# Nanobody substitutions against oomycete eIF3 subunit K

The starting design was a nanobody (VHH) against eukaryotic translation initiation factor 3 subunit K from Oomycota. All structures and binding outcomes here are computer predictions, not measurements.

Target sequence: MAAFPTQTLVSYTALDAQTASPVQQKLLAFYESNSFYDAAAVADFEVYLAEQISASTIDIDANLALLKLYSLFPEHLDVDKVAKVLVKGIQALPSTFFTGASTVVPESIREDANVKAVLEAGFLLQSCLFEEFWQVDLTYAKSVAGFTDAARAFILDAVRKSHSAISTSVLKAKLNISDKEVQDVVAAEKWSVEGDVIKITLNEDNQVRPKKIQENIEFEDVLKVIHTLSR

Starting nanobody: QWQLVESGGGLVQAGGSLRLSCTASGFTFSTVSMGWYRQTAGNEREWVALIGPTGITNYADSVKGRFTISRDNAKNTVYLQMNSLKPEDTAVYYCTAPGKDPDERYGRWYWGQGTPVTVSS

Numbering is sequential along each chain and follows no antibody scheme. The nanobody's CDR3 lay along a loop near the target's N-terminus, with Tyr106 against target Leu9, Val10 and Ser11, Gly107 hydrogen-bonded to Leu9, and Arg108 resting on Thr19. Binder Trp109 formed hydrogen bonds with target Thr19 and Gln24 and nestled among Ala20, Ser21, Glu51 and Ala55.

The binder's Ser33, Leu50, Asn58 and Pro98 covered a second target patch, from Ser54 to Thr57, where a helix runs into a loop. Framework residues Tyr37 and Trp111 leaned on target Pro22, and Tyr37 also hydrogen-bonded to Glu51.

## G107V

The first mutant placed valine at CDR3 Gly107, whose backbone was hydrogen-bonded to that of target Leu9. It was predicted to bind far worse than the starting design, which remained the current lead. No reliable bound arrangement emerged. Backbone pairing draws two chains close together, probably too close here for a branched side chain.

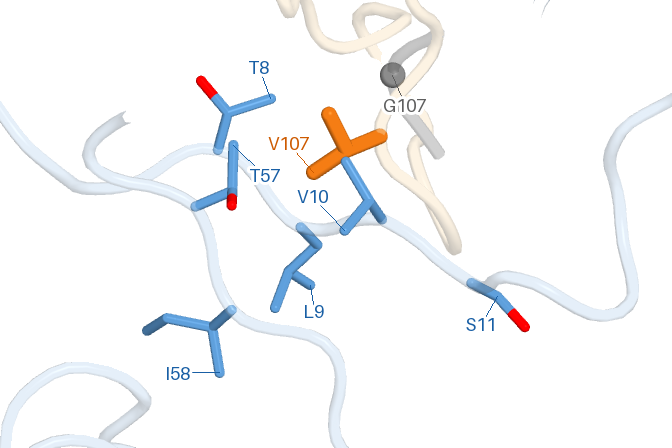
G107V overlaid on the earlier design's pose near target Thr8 to Ser11, with the old residue in gray, the new in orange and the target's residues in blue. These views use one predicted model apiece and draw its polar contacts as dashes; the discussion ignores those that don't recur across predictions.

## R108H

Histidine replaced Arg108, the CDR3 residue resting on target Thr19. The modelled interaction became much weaker, and the nanobody could not be placed with confidence. A short, rigid ring may be unable to follow the target loop as arginine's long, flexible chain did, although the loss of charge could also matter.

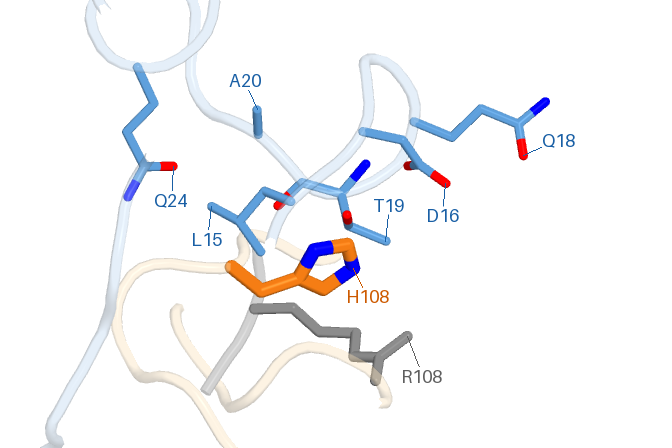
R108H overlaid on the earlier design's pose, with target residues including Asp16, Gln18 and Thr19.

## R105I

Arg105 in CDR3, which only grazed target Leu9, was changed to isoleucine. Predicted binding was essentially unchanged, and the substitution was not kept. Isoleucine made the same marginal contact, suggesting that neither arginine's charge nor its length contributed much here.

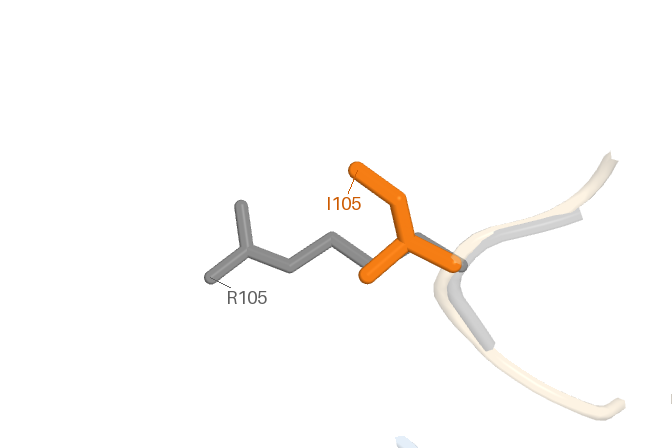
R105I, with no target residue close enough to be drawn.

## R105P

The same binder arginine, at the fringe of target Leu9, was next replaced by proline. This mutant was predicted to bind far worse than the current lead and had no dependable pose. Since isoleucine was tolerated, the likely cause lay in the backbone: proline restricts its rotation and removes its amide hydrogen, which could distort the adjoining CDR3 residues that meet the target.

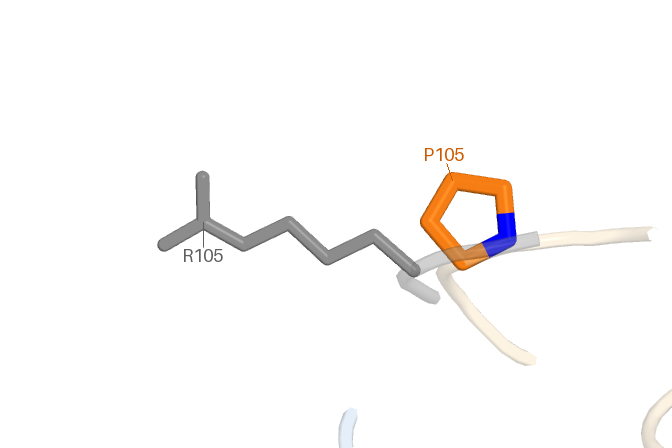
R105P, shown without target residues because none lay near enough.

## S33I

Isoleucine was substituted for CDR1 Ser33, which sat against target Ala55 and hydrogen-bonded to both the Ala55 backbone and Ser56. The modelled interaction weakened sharply. Ile33 touched Ala55 and Ser56 but formed neither hydrogen bond. Its branched bulk may have been too much for this close approach, though this mutant alone could not separate size from polarity.

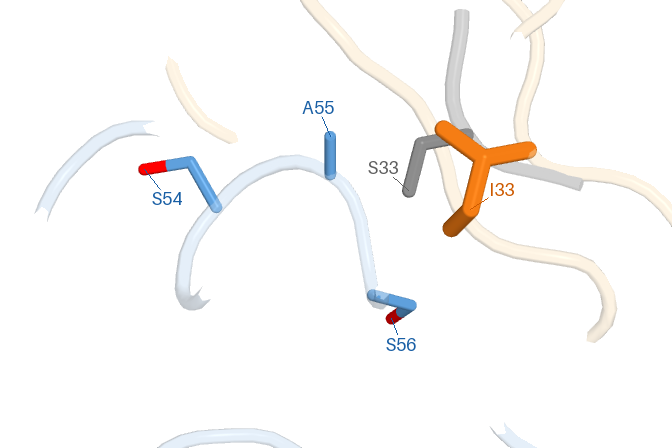
S33I beside target Ser54, Ala55 and Ser56.

## D101R

This substitution reversed the charge of CDR3 Asp101, which had no consistent contact with the target. The mutant was predicted to bind better and became the current lead, so D101R was carried forward. Arg101 found no stable partner on the target either, leaving the gain unexplained by contacts. Longer-range electrostatics or a shift in the loop's preferred shape are possibilities.

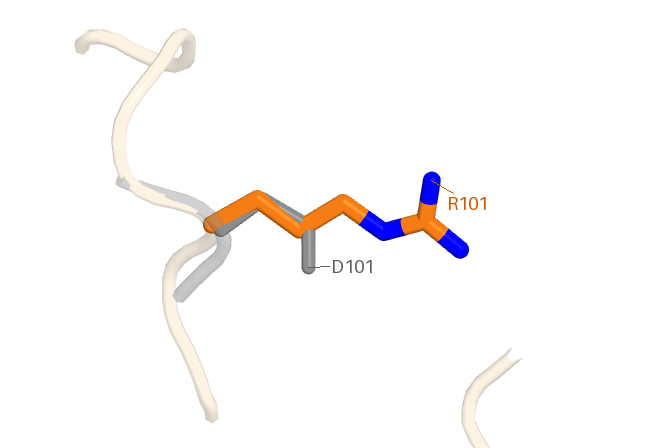
D101R, with no target residue within drawing distance.

## D103G

Asp103, another CDR3 residue without a lasting target contact, was changed to glycine. The modelled interaction stayed about as strong, and the current lead kept its aspartate. Gly103 also stayed clear of the target. Removing a negative charge from CDR3 was apparently not enough in itself to help.

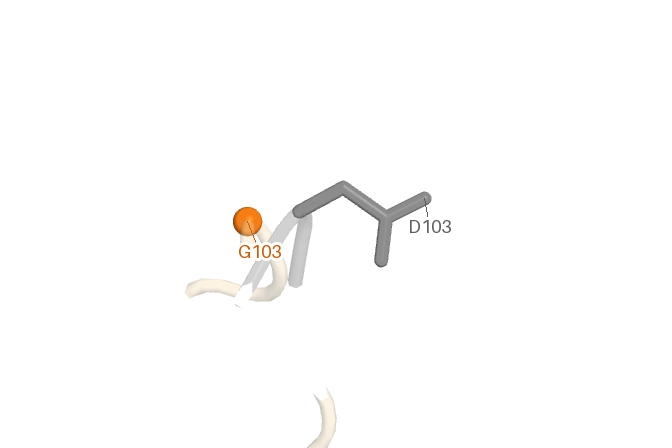
D103G, with no target residue near enough to show.

## G107A

Alanine added a methyl group at binder Gly107, the backbone partner of target Leu9. The mutant was predicted to bind worse. The Leu9 hydrogen bond survived, and binder Arg108 gained one to target Thr19. However, binder Ser33 lost its bond to Ser56, while Trp109 lost its bond to target Gln24 and its contact with Ala20. Even a methyl group seems to have nudged the nanobody out of its fit.

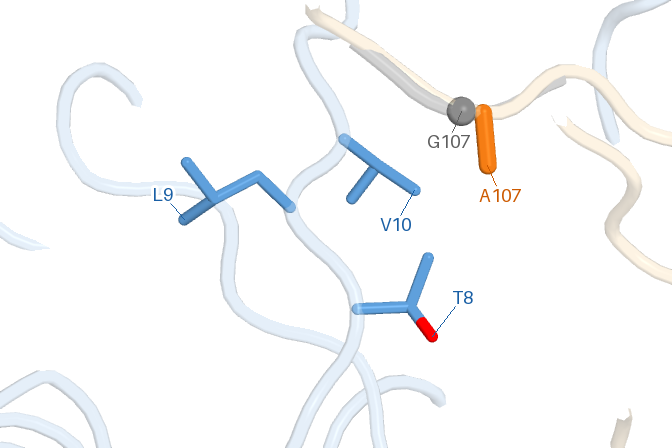
G107A next to target Thr8, Leu9 and Val10.

## S33G

Glycine removed the side chain of binder Ser33, which had engaged target Ala55 and Ser56. The result was a weaker modelled interaction. Gly33 only brushed Ala55, and although binder Pro53 settled against target Ser56, Leu50 came away from target Ala55 and Trp109 from Ala20. Some side chain is probably needed to fill this space, and glycine's flexibility may also have loosened CDR1.

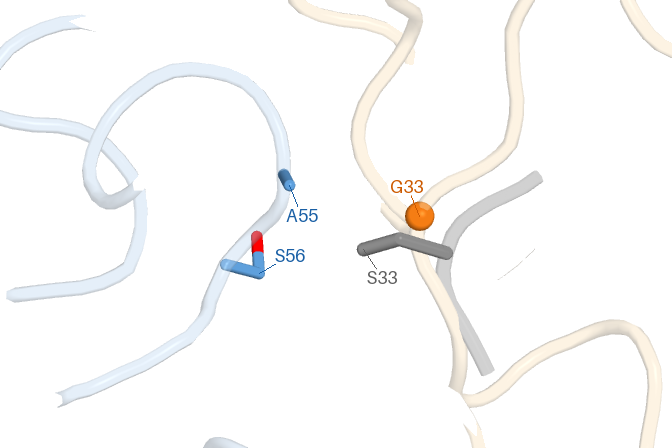
S33G with target Ala55 and Ser56.

## S33N

Binder Ser33, the hydrogen-bonding partner of target Ala55 and Ser56, was exchanged for asparagine, which is also polar. Predicted binding fell far below that of the current lead. Asn33 retained only the bond to the Ala55 backbone. In the framework, Glu44 gained a salt bridge to target Lys26, and Trp111 lost contact with target Pro22. These distant changes suggest that the larger side chain tilted the whole nanobody.

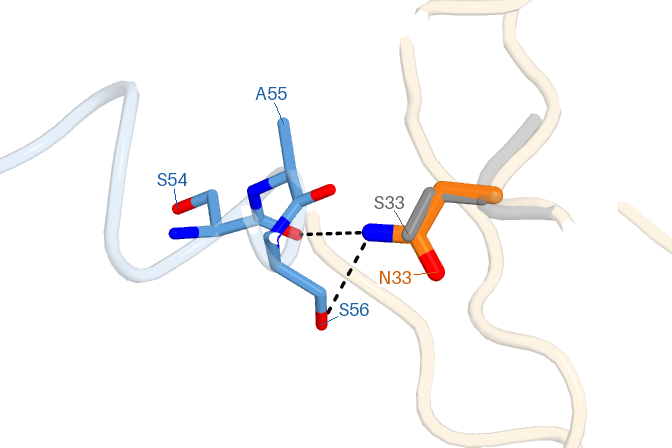
S33N facing target Ser54, Ala55 and Ser56.

## S33R

Arginine then took the place of binder Ser33 against target Ala55 and Ser56. The modelled interaction was much weaker. Arg33 lay on both residues and hydrogen-bonded to Ser56 and the backbone of target Ser54. The salt bridge from binder Glu44 to target Lys26 appeared again, while binder Pro98 left target Thr57. The new local contacts probably could not offset the displacement needed to fit so long a residue.

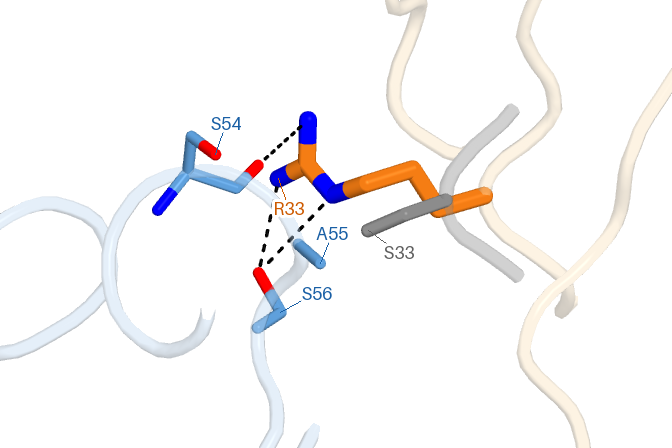
S33R alongside target Ser54, Ala55 and Ser56.

## Y106R

In the current lead, CDR3 Tyr106 lay across target Leu9, Val10, Ser11 and Ala14. With arginine in its place, the nanobody was predicted to bind far worse. Its position on the target became uncertain, so no new contacts could be assigned. This largely nonpolar stretch of loop likely suits a broad aromatic ring better than a flexible, charged chain.

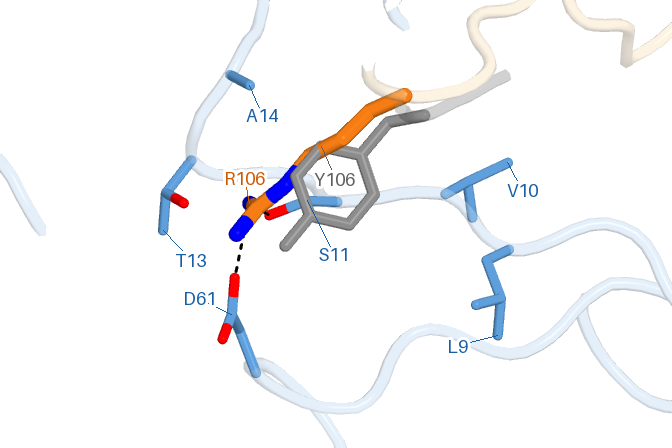
Y106R with target residues including Leu9, Val10, Ser11 and Ala14.

## T54L

Leucine replaced the binder's Thr54, a CDR2 residue in faint contact with target Pro5 and Asp149. The modelled interaction got weaker. Leu54 did rest against Pro5, but it offered no polar partner to Asp149. Bringing a hydrophobic group near that carboxylate may have cost more than the packing returned.

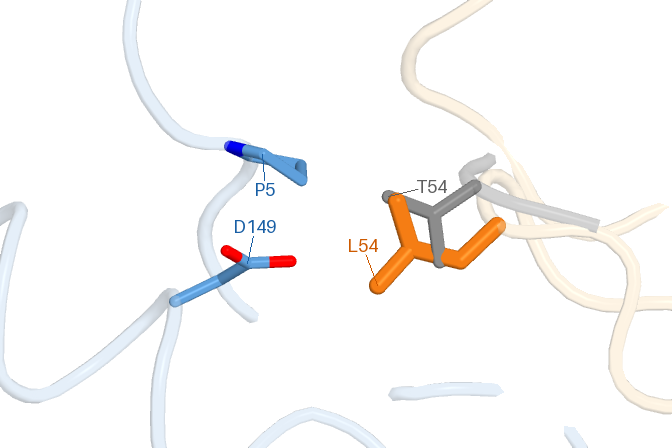
T54L near target Pro5 and Asp149.

## S33A

Alanine removed just the hydroxyl of binder Ser33, the residue hydrogen-bonded to target Ala55 and Ser56. Predicted binding held about level, and serine stayed in the current lead. Ala33 lost both hydrogen bonds but still sat against Ala55. Taken together, the substitutions here point to size as the main requirement: glycine was apparently too small, and isoleucine, asparagine and arginine too large.

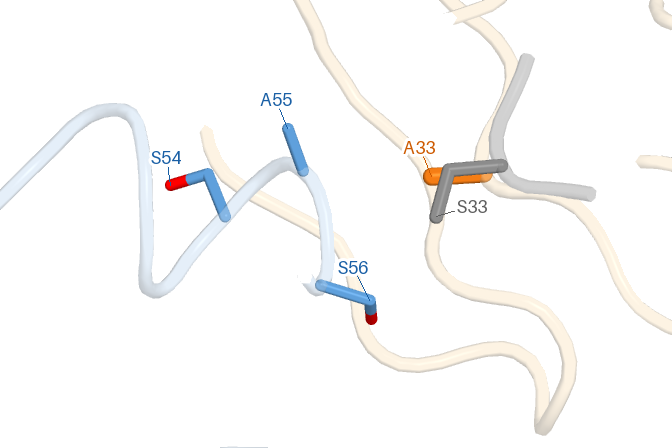
S33A opposite target Ser54, Ala55 and Ser56.

## G52N

Gly52 in CDR2, just within reach of target Ser56, was changed to asparagine. The modelled interaction grew stronger, and G52N joined D101R in the current lead. Asn52 made only glancing contacts with target Ser54, Ser56 and Ala145, which do not clearly account for the gain. It may have loosely filled a gap or steadied CDR2.

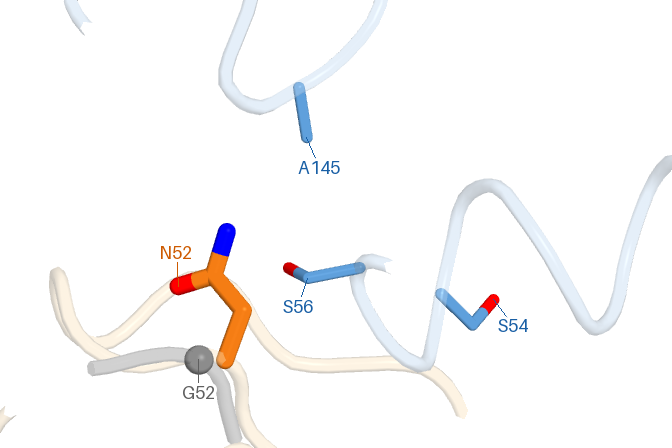
G52N with target Ser54, Ser56 and Ala145.

## G107F

Phenylalanine was introduced at Gly107, where the binder's backbone paired with that of target Leu9. Predicted binding was far worse, and no convincing complex was obtained. With alanine harmful and both valine and phenylalanine more so, the simplest reading is a lack of room for a side chain. The loop may also depend on backbone angles that favor glycine.

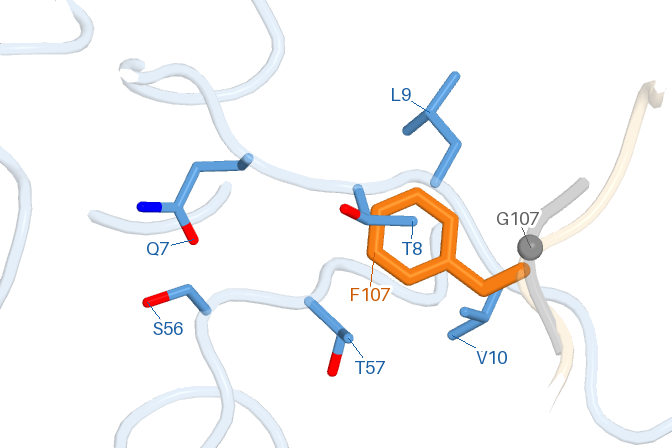
G107F overlaid on the earlier design's pose, near target Gln7 to Val10, Ser56 and Thr57.

## T54R

Arginine replaced binder Thr54, which in the current lead only skimmed target Asp149. This mutant was predicted to bind better and became the current lead. Arg54 lay against target Pro5 and formed a salt bridge with Asp149. Leucine had also reached Pro5 and yet fared poorly, so charge pairing is the likelier source of the gain, although leucine was tried before G52N was present.

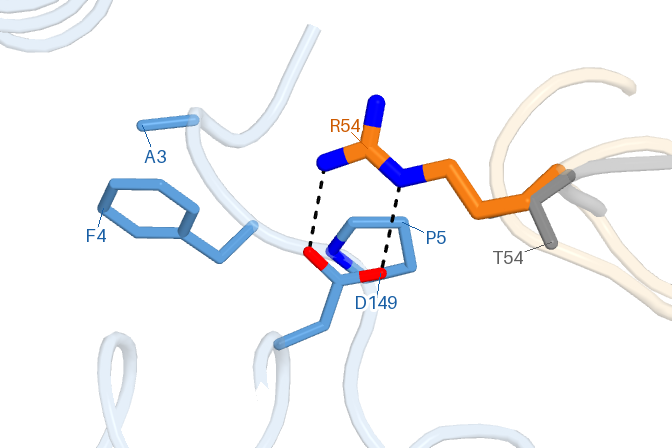
T54R with target Ala3, Phe4, Pro5 and Asp149.

## The resulting design

The best design overall combined G52N, T54R and D101R, and was predicted to bind far better than the starting nanobody.

Final nanobody: QWQLVESGGGLVQAGGSLRLSCTASGFTFSTVSMGWYRQTAGNEREWVALINPRGITNYADSVKGRFTISRDNAKNTVYLQMNSLKPEDTAVYYCTAPGKRPDERYGRWYWGQGTPVTVSS

Its interface was modelled with confidence and preserved the starting contacts. The additions lay in CDR2, where Pro53 and Arg54 met target Pro5, Arg54 paired with target Asp149, and Asn58 hydrogen-bonded to target Ser54.

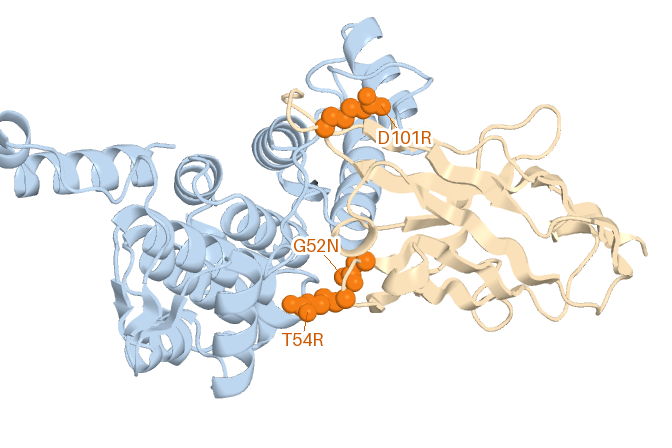
The whole final complex, with the target in pale blue, the nanobody in pale orange and the side chains that differ from the start as orange spheres.

## What this target wants from a binder

The predictions favor a CDR3 that closely follows the target's N-terminal loop, with aromatic Tyr106 over target Leu9 to Ser11, Gly107 paired with the Leu9 backbone, and Arg108 along Thr19. Binder Trp109, Tyr37, Trp111, Leu50, Asn58 and Pro98 also carried the modelled interface, but none was varied.

At binder position 33, the preference is for a small side chain, serine or alanine, against target Ala55. In CDR2, the predictions favor asparagine over glycine at 52, and an arginine at 54 that can reach target Asp149. Arginine is also preferred to aspartate at binder position 101, for reasons the contacts leave open, while isoleucine at 105 and glycine at 103 made little difference.

The predictions argue against adding a side chain at binder position 107, using glycine or anything larger than serine at 33, and introducing proline at 105, arginine at 106, histidine at 108 or leucine at 54. Extra contacts alone were a poor guide to predicted binding, which appeared to depend more on matching the space and charge at each site.